# Fitting an antibody to a charged helix on acylphosphatase

How do you cover a surface that is oily in one spot and charged in the next? That is the problem at this site on a bacterial acylphosphatase. A helix presents aromatic rings and small side chains between an arginine and a glutamate, with more charges nearby. Burying the nonpolar parts can pay, but every polar group buried with them needs a partner.

Here is the target: MTERQRRYFLVAGRVQGVGFRYFTRATACELGLGGFVRNRPDGLVEIEVEGEVVAMGEFEKAVRKGPPGARVETFTTEPRPLAASSPREFTIAV

And here is our starting antibody Fv: VH: EVQLQQSGADLVKPGASVKLSCTASGFNFIDEFLHWVKQRPEQGLEWIGRIWPMFGQTKYDPKFQGKATITTDTSSNTAYLQLSSLTSEDTAVYYCASQDLRYIPALDYWGQGTSVTVSS VL: DIQMTQSPASLSASVGETVTITCRASGNINNNLAWYQQKQGKSPQLLVYSADRLADGVPSRFSGSGSGTQYSLKINSLQPEDFGSYYCQHQLLGRITFGGGTKLEIK

All the structures are computed, and every effect on binding is a judgment drawn from a model's assessment of the interface, never a measurement. Numbering runs sequentially along each chain. Antibody residues carry a VH or VL label, and unlabelled residues belong to the target. We compare each design with the baseline, the best design up to that point.

## 1. VH W52L/VH L101Y/VL G94S

Predicted binding verdict for VH W52L/VH L101Y/VL G94S: worsened. At the start, VH W52 in CDR-H2 rests on target F23 and A26, VH L101 in CDR-H3 touches A26 and hydrogen-bonds through backbone to R25, and VL G94 grazes E30 and L31. The variant cannot be placed with confidence, so we have no new contacts to read. Reshaping both side chains around A26 may spoil the fit. We keep the starting design.

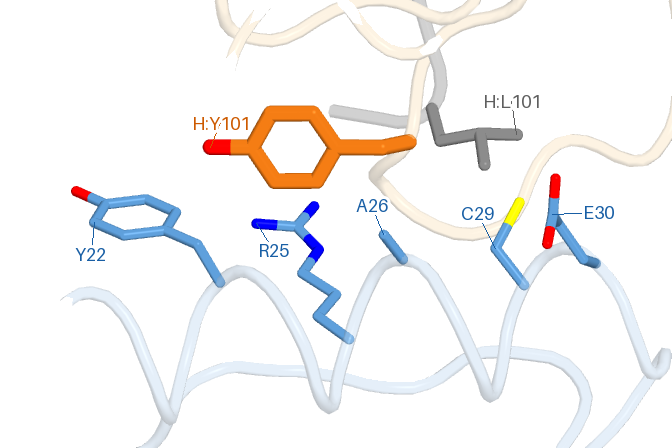
VH L101Y near target R25, A26 and C29, with the old side chain gray, the new one orange and target residues blue. In every panel, a dashed line is a polar contact in that particular model; a bond that most other predictions lack is treated as absent in the text.

## 2. VH R50Y/VL L93N

By the model's reckoning, the VH R50Y/VL L93N variant is a weaker binder than the baseline. VH R50 forms a salt bridge with target E30, while VL L93 in CDR-L3 lies against L31, V54, A55 and E58. Again no reliable pose emerges. Tyrosine removes a charge and asparagine puts an amide at a largely oily patch; either could be costly.

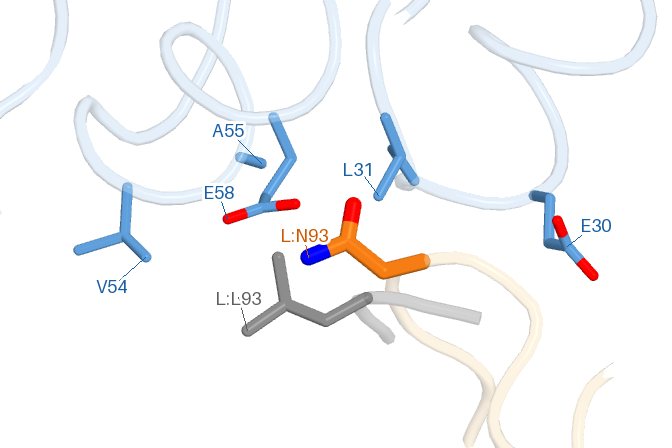
VL L93N near target L31, V54, A55 and E58, with the variant laid onto the earlier design's pose.

## 3. VH W52Y/VL N32I

Following VH W52Y/VL N32I, predicted binding is greatly enhanced. The tyrosine keeps target A26 but lets go of F23, and VL I32 only brushes G32, as the asparagine did. Elsewhere, VH D31 and VH M54 settle against Y22, and VH D31 pairs with R25. VL R53 loses its salt bridge to E89, and VL L93 leaves E58.

Perhaps the smaller ring lets VH sit better on the helix, though we cannot divide the credit. Both substitutions enter the baseline.

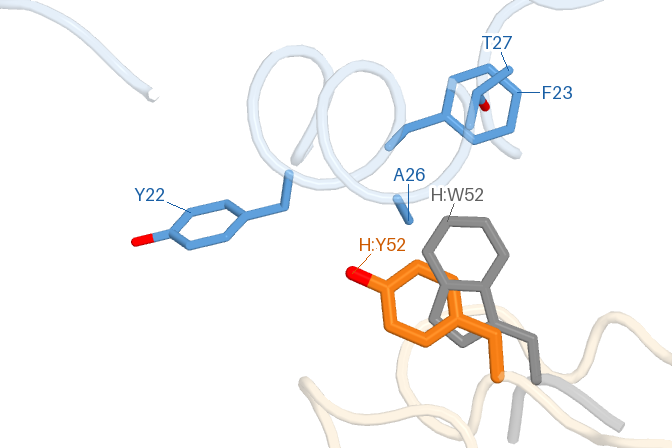
VH W52Y beside target Y22, F23 and A26.

## 4. VL Q91R

Predicted binding verdict for VL Q91R: improved. The glutamine in CDR-L3 touches target E30 and hydrogen-bonds to its backbone. Arginine reaches the backbone of both C29 and E30. These lie near the end of the helix, where exposed carbonyls generally welcome a positive hydrogen-bond donor, and that plausibly explains the gain. We carry VL R91 forward.

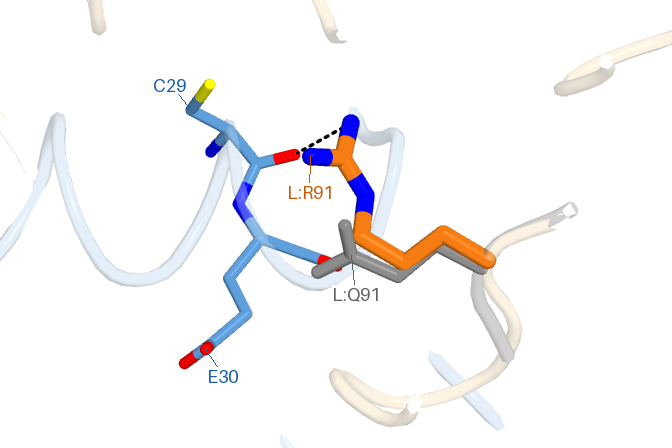
VL Q91R beside target C29 and E30.

## 5. VH L101N/VL G94Y

The model reckons VH L101N/VL G94Y a weaker binder than the baseline. VH L101 covers target A26 and C29, whereas asparagine keeps only C29. VL Y94 presses on E30 and L31, which glycine merely skims. VL R91 gains a salt bridge to E30, but VH K59 loses its own. Uncovering the alanine or crowding the glutamate may outweigh the additions.

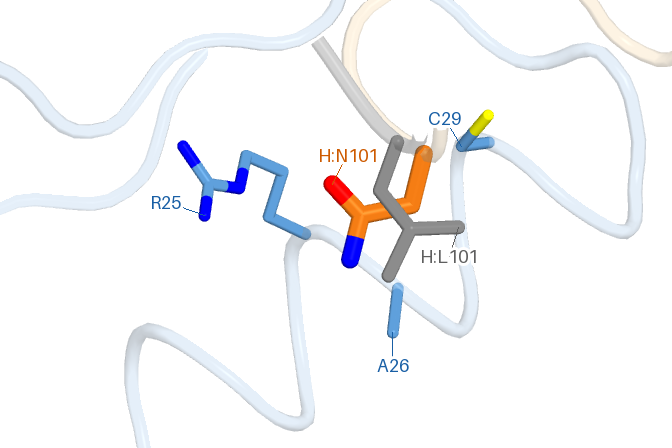
VH L101N near target R25, A26 and C29.

## 6. VH D31V/VH F33W

Following VH D31V/VH F33W, expected binding is sharply reduced. In CDR-H1, valine keeps target Y22 but trades the aspartate's salt bridge with R25 for a backbone hydrogen bond, and VH E32 takes over the pairing. Tryptophan meets A26 and E30, just as phenylalanine does. Farther off, VH F55 loses G19 and VL L93 loses V54, hinting that the bulkier ring, the lost charge or both disturb the whole fit.

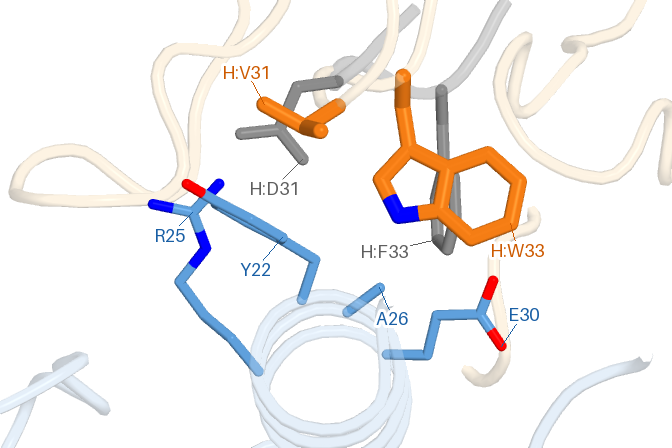
VH D31V/VH F33W with target Y22, R25, A26 and E30.

## 7. VH P105G

Predicted binding verdict for VH P105G: worsened. Neither residue makes a lasting target contact, so the effect is presumably indirect, through the shape or flexibility of CDR-H3. VH I104 and VL I32 gain contact with target G32, while the salt bridge from VH K59 to E30 disappears. The baseline stands.

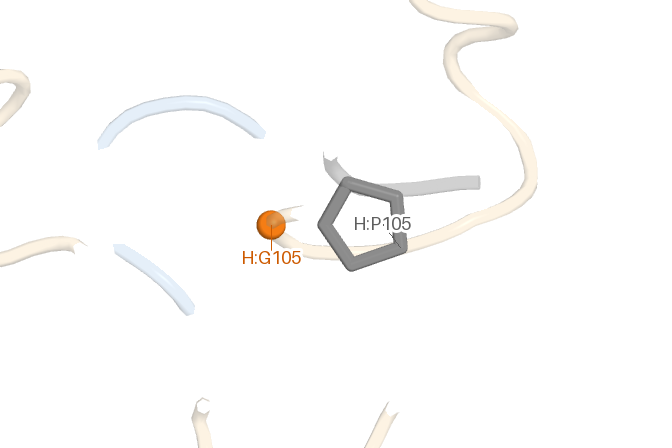
VH P105G, with no target residue close enough to be drawn.

## 8. VH E32Y/VH P105G/VH A106G

By the model's reckoning, VH E32Y/VH P105G/VH A106G is a stronger binder than the baseline. None of these positions touches the target steadily, before or after. Their neighbors shift, though: VH I30 replaces VH D31 against target Y22 and makes a backbone hydrogen bond to R25, and VH I104 reaches G32.

Notice that VH P105G is unfavorable alone, yet belongs to a favorable combination. The loops may settle differently with its companions present, but the contacts do not tell us how. We adopt all three.

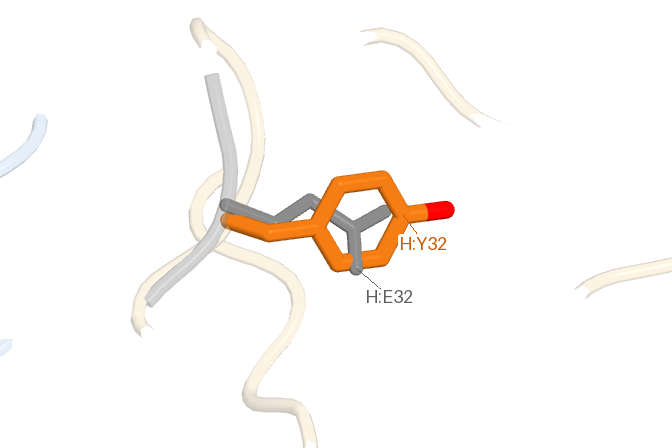
VH E32Y, with no target residue near enough to be drawn.

## 9. VL N28F

Following VL N28F, predicted binding is essentially unaltered. The asparagine in CDR-L1 touches target T2, and phenylalanine adds M1. Chain ends are often mobile, so covering more of this one may be worth little. We keep the asparagine.

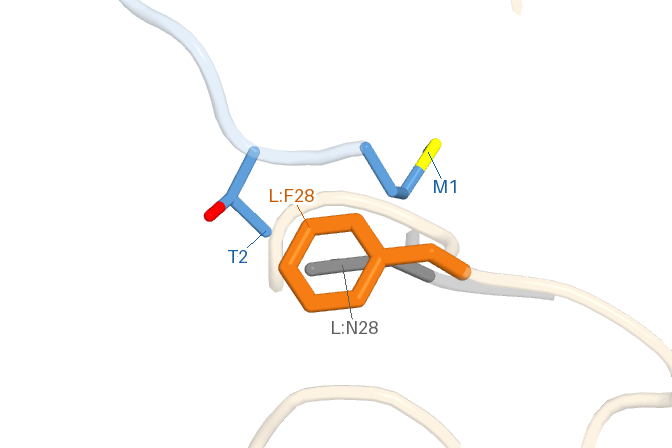
VL N28F beside target M1 and T2.

## 10. VL L92F/VL L93I

Predicted binding verdict for VL L92F/VL L93I: steady. VL position 92 has no persistent target contact with either side chain. At VL position 93, isoleucine retains target V54 and exchanges L31 and A55 for E58. The patch seems to tolerate another aliphatic shape here, but the baseline does not change.

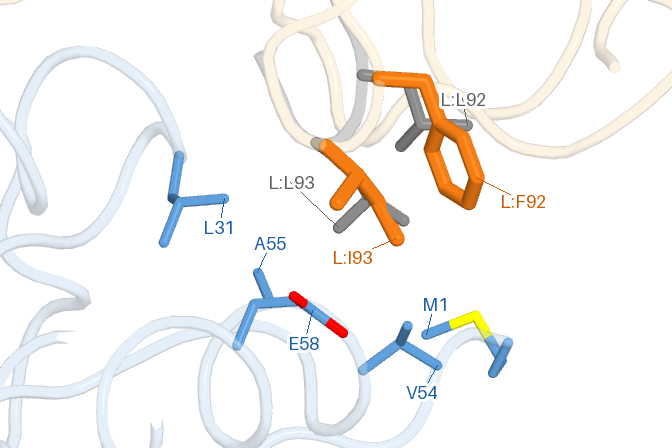
VL L92F/VL L93I near target L31, V54, A55 and E58.

## 11. VH F55Q/VH Y103N/VL L93I

The model rates VH F55Q/VH Y103N/VL L93I a far weaker binder than the baseline. VH F55 nestles among target G19, F23, P67 and P68. Glutamine keeps F23 and hydrogen-bonds to the G19 backbone, but abandons the prolines. VH position 103 stays marginal, and VL I93 touches L31 and A55 without V54.

Since VL L93I also appears in the neutral design 10, suspicion falls on the VH changes. Aromatic faces stack well on prolines, making the lost phenylalanine the likelier cause.

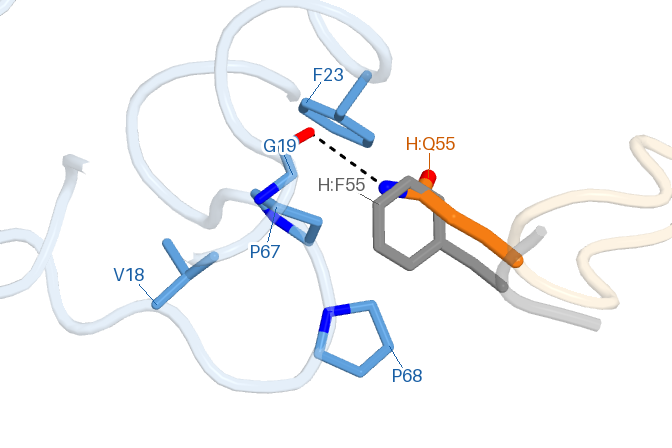
VH F55Q among target G19, F23, P67 and P68.

## 12. VH D31N/VH I104F

Following VH D31N/VH I104F, computed binding is about the same. The salt bridge from VH D31 to target R25 becomes a hydrogen bond. VH F104 keeps the isoleucine's contacts with C29 and G32 and extends to L33, R88 and E89. Each change may be harmless, or a loss may cancel a gain. Neither is carried forward.

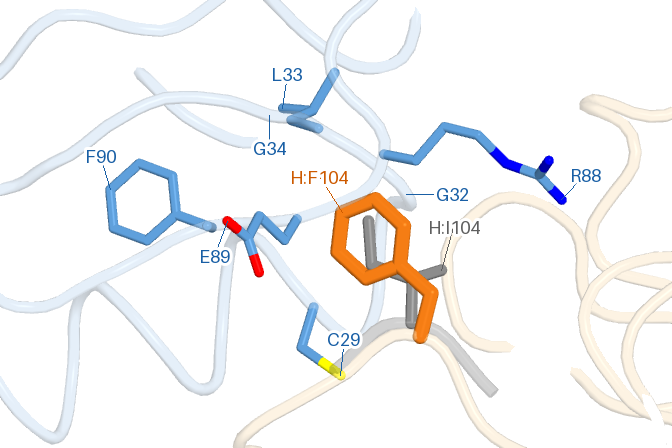
VH I104F near target C29, G32, L33, R88 and E89.

## 13. VL N30Q

Predicted binding verdict for VL N30Q: steady. The asparagine touches target E52, and the longer glutamine finds no stable partner. That contact probably contributes little. Our baseline stays.

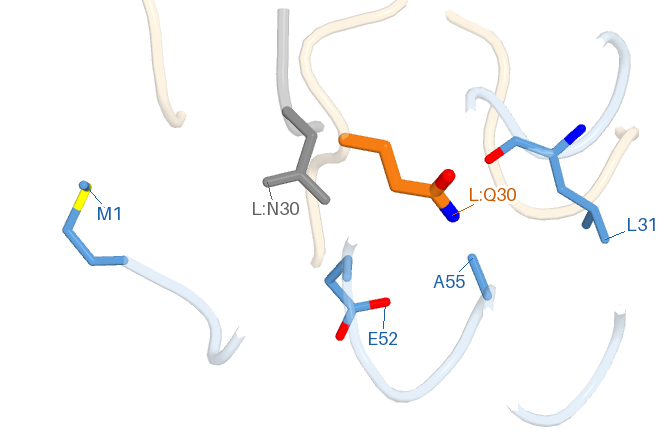
VL N30Q near target L31, E52 and A55.

## 14. VH Y52V/VL N28L

By the model's reckoning, VH Y52V/VL N28L binds more weakly than the baseline. Valine loses the tyrosine's contact with target A26. VH F55 also loses G19, VH K59 its salt bridge to E30, and VL S50 its backbone hydrogen bond to R88. VL L28 touches M1 and T2, like the neutral phenylalanine in design 9, so the shortened VH side chain is the more probable cause.

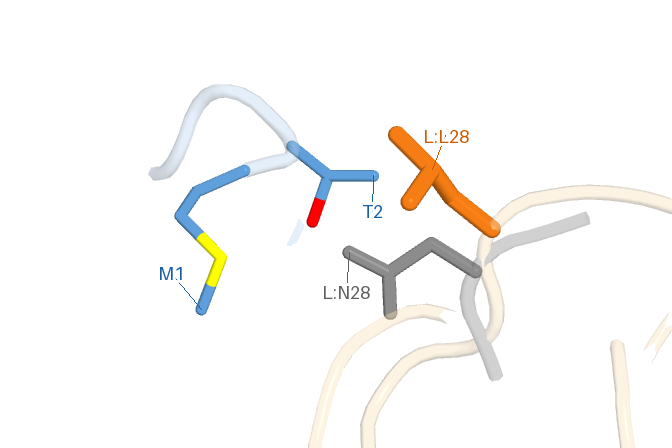
VL N28L beside target M1 and T2.

## 15. VH Q57A/VH I104Y/VL G94D

Following VH Q57A/VH I104Y/VL G94D, predicted binding is greatly reduced. Alanine gives up only glancing contacts with target F23 and P68. VH Y104 leaves C29 but hydrogen-bonds to the backbone of G32, L33 and G34 and reaches R88 and E89.

Meanwhile, VL D94 puts a negative charge against E30, which loses its salt bridge with VH K59 and its backbone hydrogen bond with VL R91. Repulsion is a plausible explanation, though nothing isolates it.

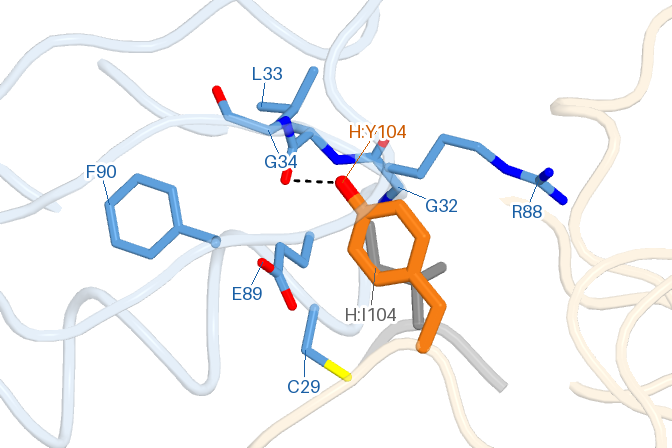
VH I104Y with target G32, L33, G34, R88 and E89.

## 16. VH D31R/VL R91D

Predicted binding verdict for VH D31R/VL R91D: much worsened. No trustworthy pose results, but consider the baseline contacts. VH D31 pairs with target R25, and VL R91 engages the backbone of C29 and E30. Reversing both charges would put arginine beside arginine, and aspartate beside carbonyls and a glutamate. Either mismatch could be responsible.

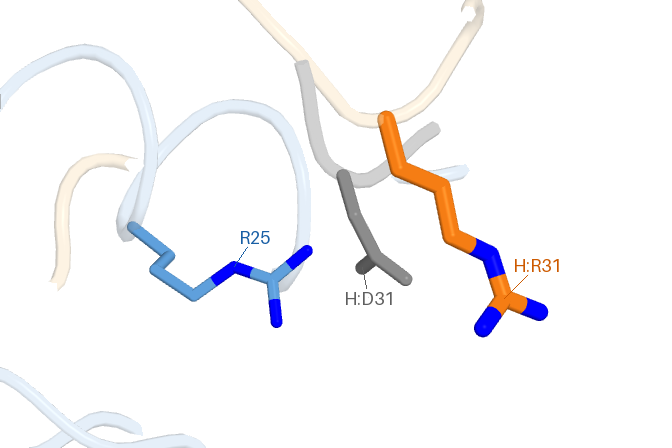
VH D31R near target R25, with the variant laid onto the earlier design's pose.

## 17. VH F33R/VL N30I/VL R53Y

The model reckons VH F33R/VL N30I/VL R53Y a much weaker binder than the baseline. VH R33 gives up the phenylalanine's packing on target A26 and E30 for a salt bridge to E30, while VH R50 and VH K59 both lose theirs. VL I30 adds V54 and A55 to its E52 contact, and VL Y53 stays on R88 without the like charge. Those VL changes look benign, so we may infer that the new arginine displaces established partners and leaves the helix poorly covered.

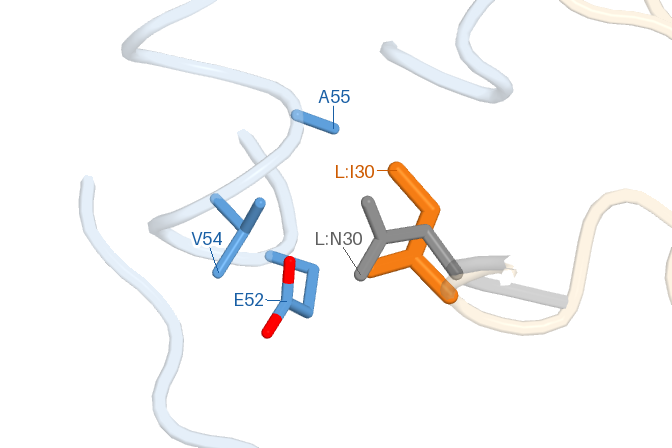
VL N30I near target E52, V54 and A55, with the old binder laid onto the new pose.

## What this target asks of a binder

The best overall is design 8, carrying VH E32Y/W52Y/P105G/A106G and VL N32I/Q91R. It is predicted to bind far better than the start, with a confidently modelled interface.

Here is its sequence: VH: EVQLQQSGADLVKPGASVKLSCTASGFNFIDYFLHWVKQRPEQGLEWIGRIYPMFGQTKYDPKFQGKATITTDTSSNTAYLQLSSLTSEDTAVYYCASQDLRYIGGLDYWGQGTSVTVSS VL: DIQMTQSPASLSASVGETVTITCRASGNINNILAWYQQKQGKSPQLLVYSADRLADGVPSRFSGSGSGTQYSLKINSLQPEDFGSYYCQHRLLGRITFGGGTKLEIK

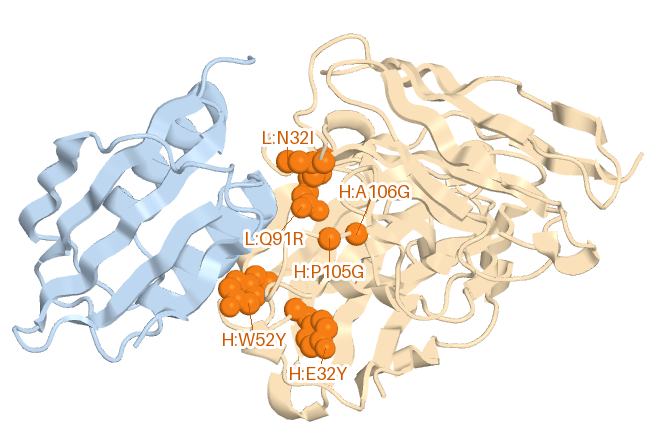
The final complex, with the target pale blue, the binder pale orange and side chains that differ from the start as orange spheres.

The predictions favor nonpolar cover for target A26 and C29: phenylalanine at VH 33, tyrosine at VH 52 and leucine at VH 101. They favor an aromatic ring at VH 55 against F23 and the prolines, and an aliphatic side chain at VL 93 near V54. Most of these preferences are inferred from combined substitutions.

Around target E30, they favor positive partners: VH R50 and VH K59 for the side chain, and VL R91, the only gain traced to a single substitution, for the backbone. Target R25 suits aspartate at VH 31, or possibly asparagine, and R88 pairs with VL D52.

What should we avoid? The predictions disfavor designs that reverse the charges facing R25 and E30, crowd E30 from VH 33 or VL 94, or replace the rings at VH 52 and VH 55 with smaller, nonaromatic side chains. Extra contact with the target's N-terminus earns no computed benefit, and loop substitutions away from the surface are best judged in combination.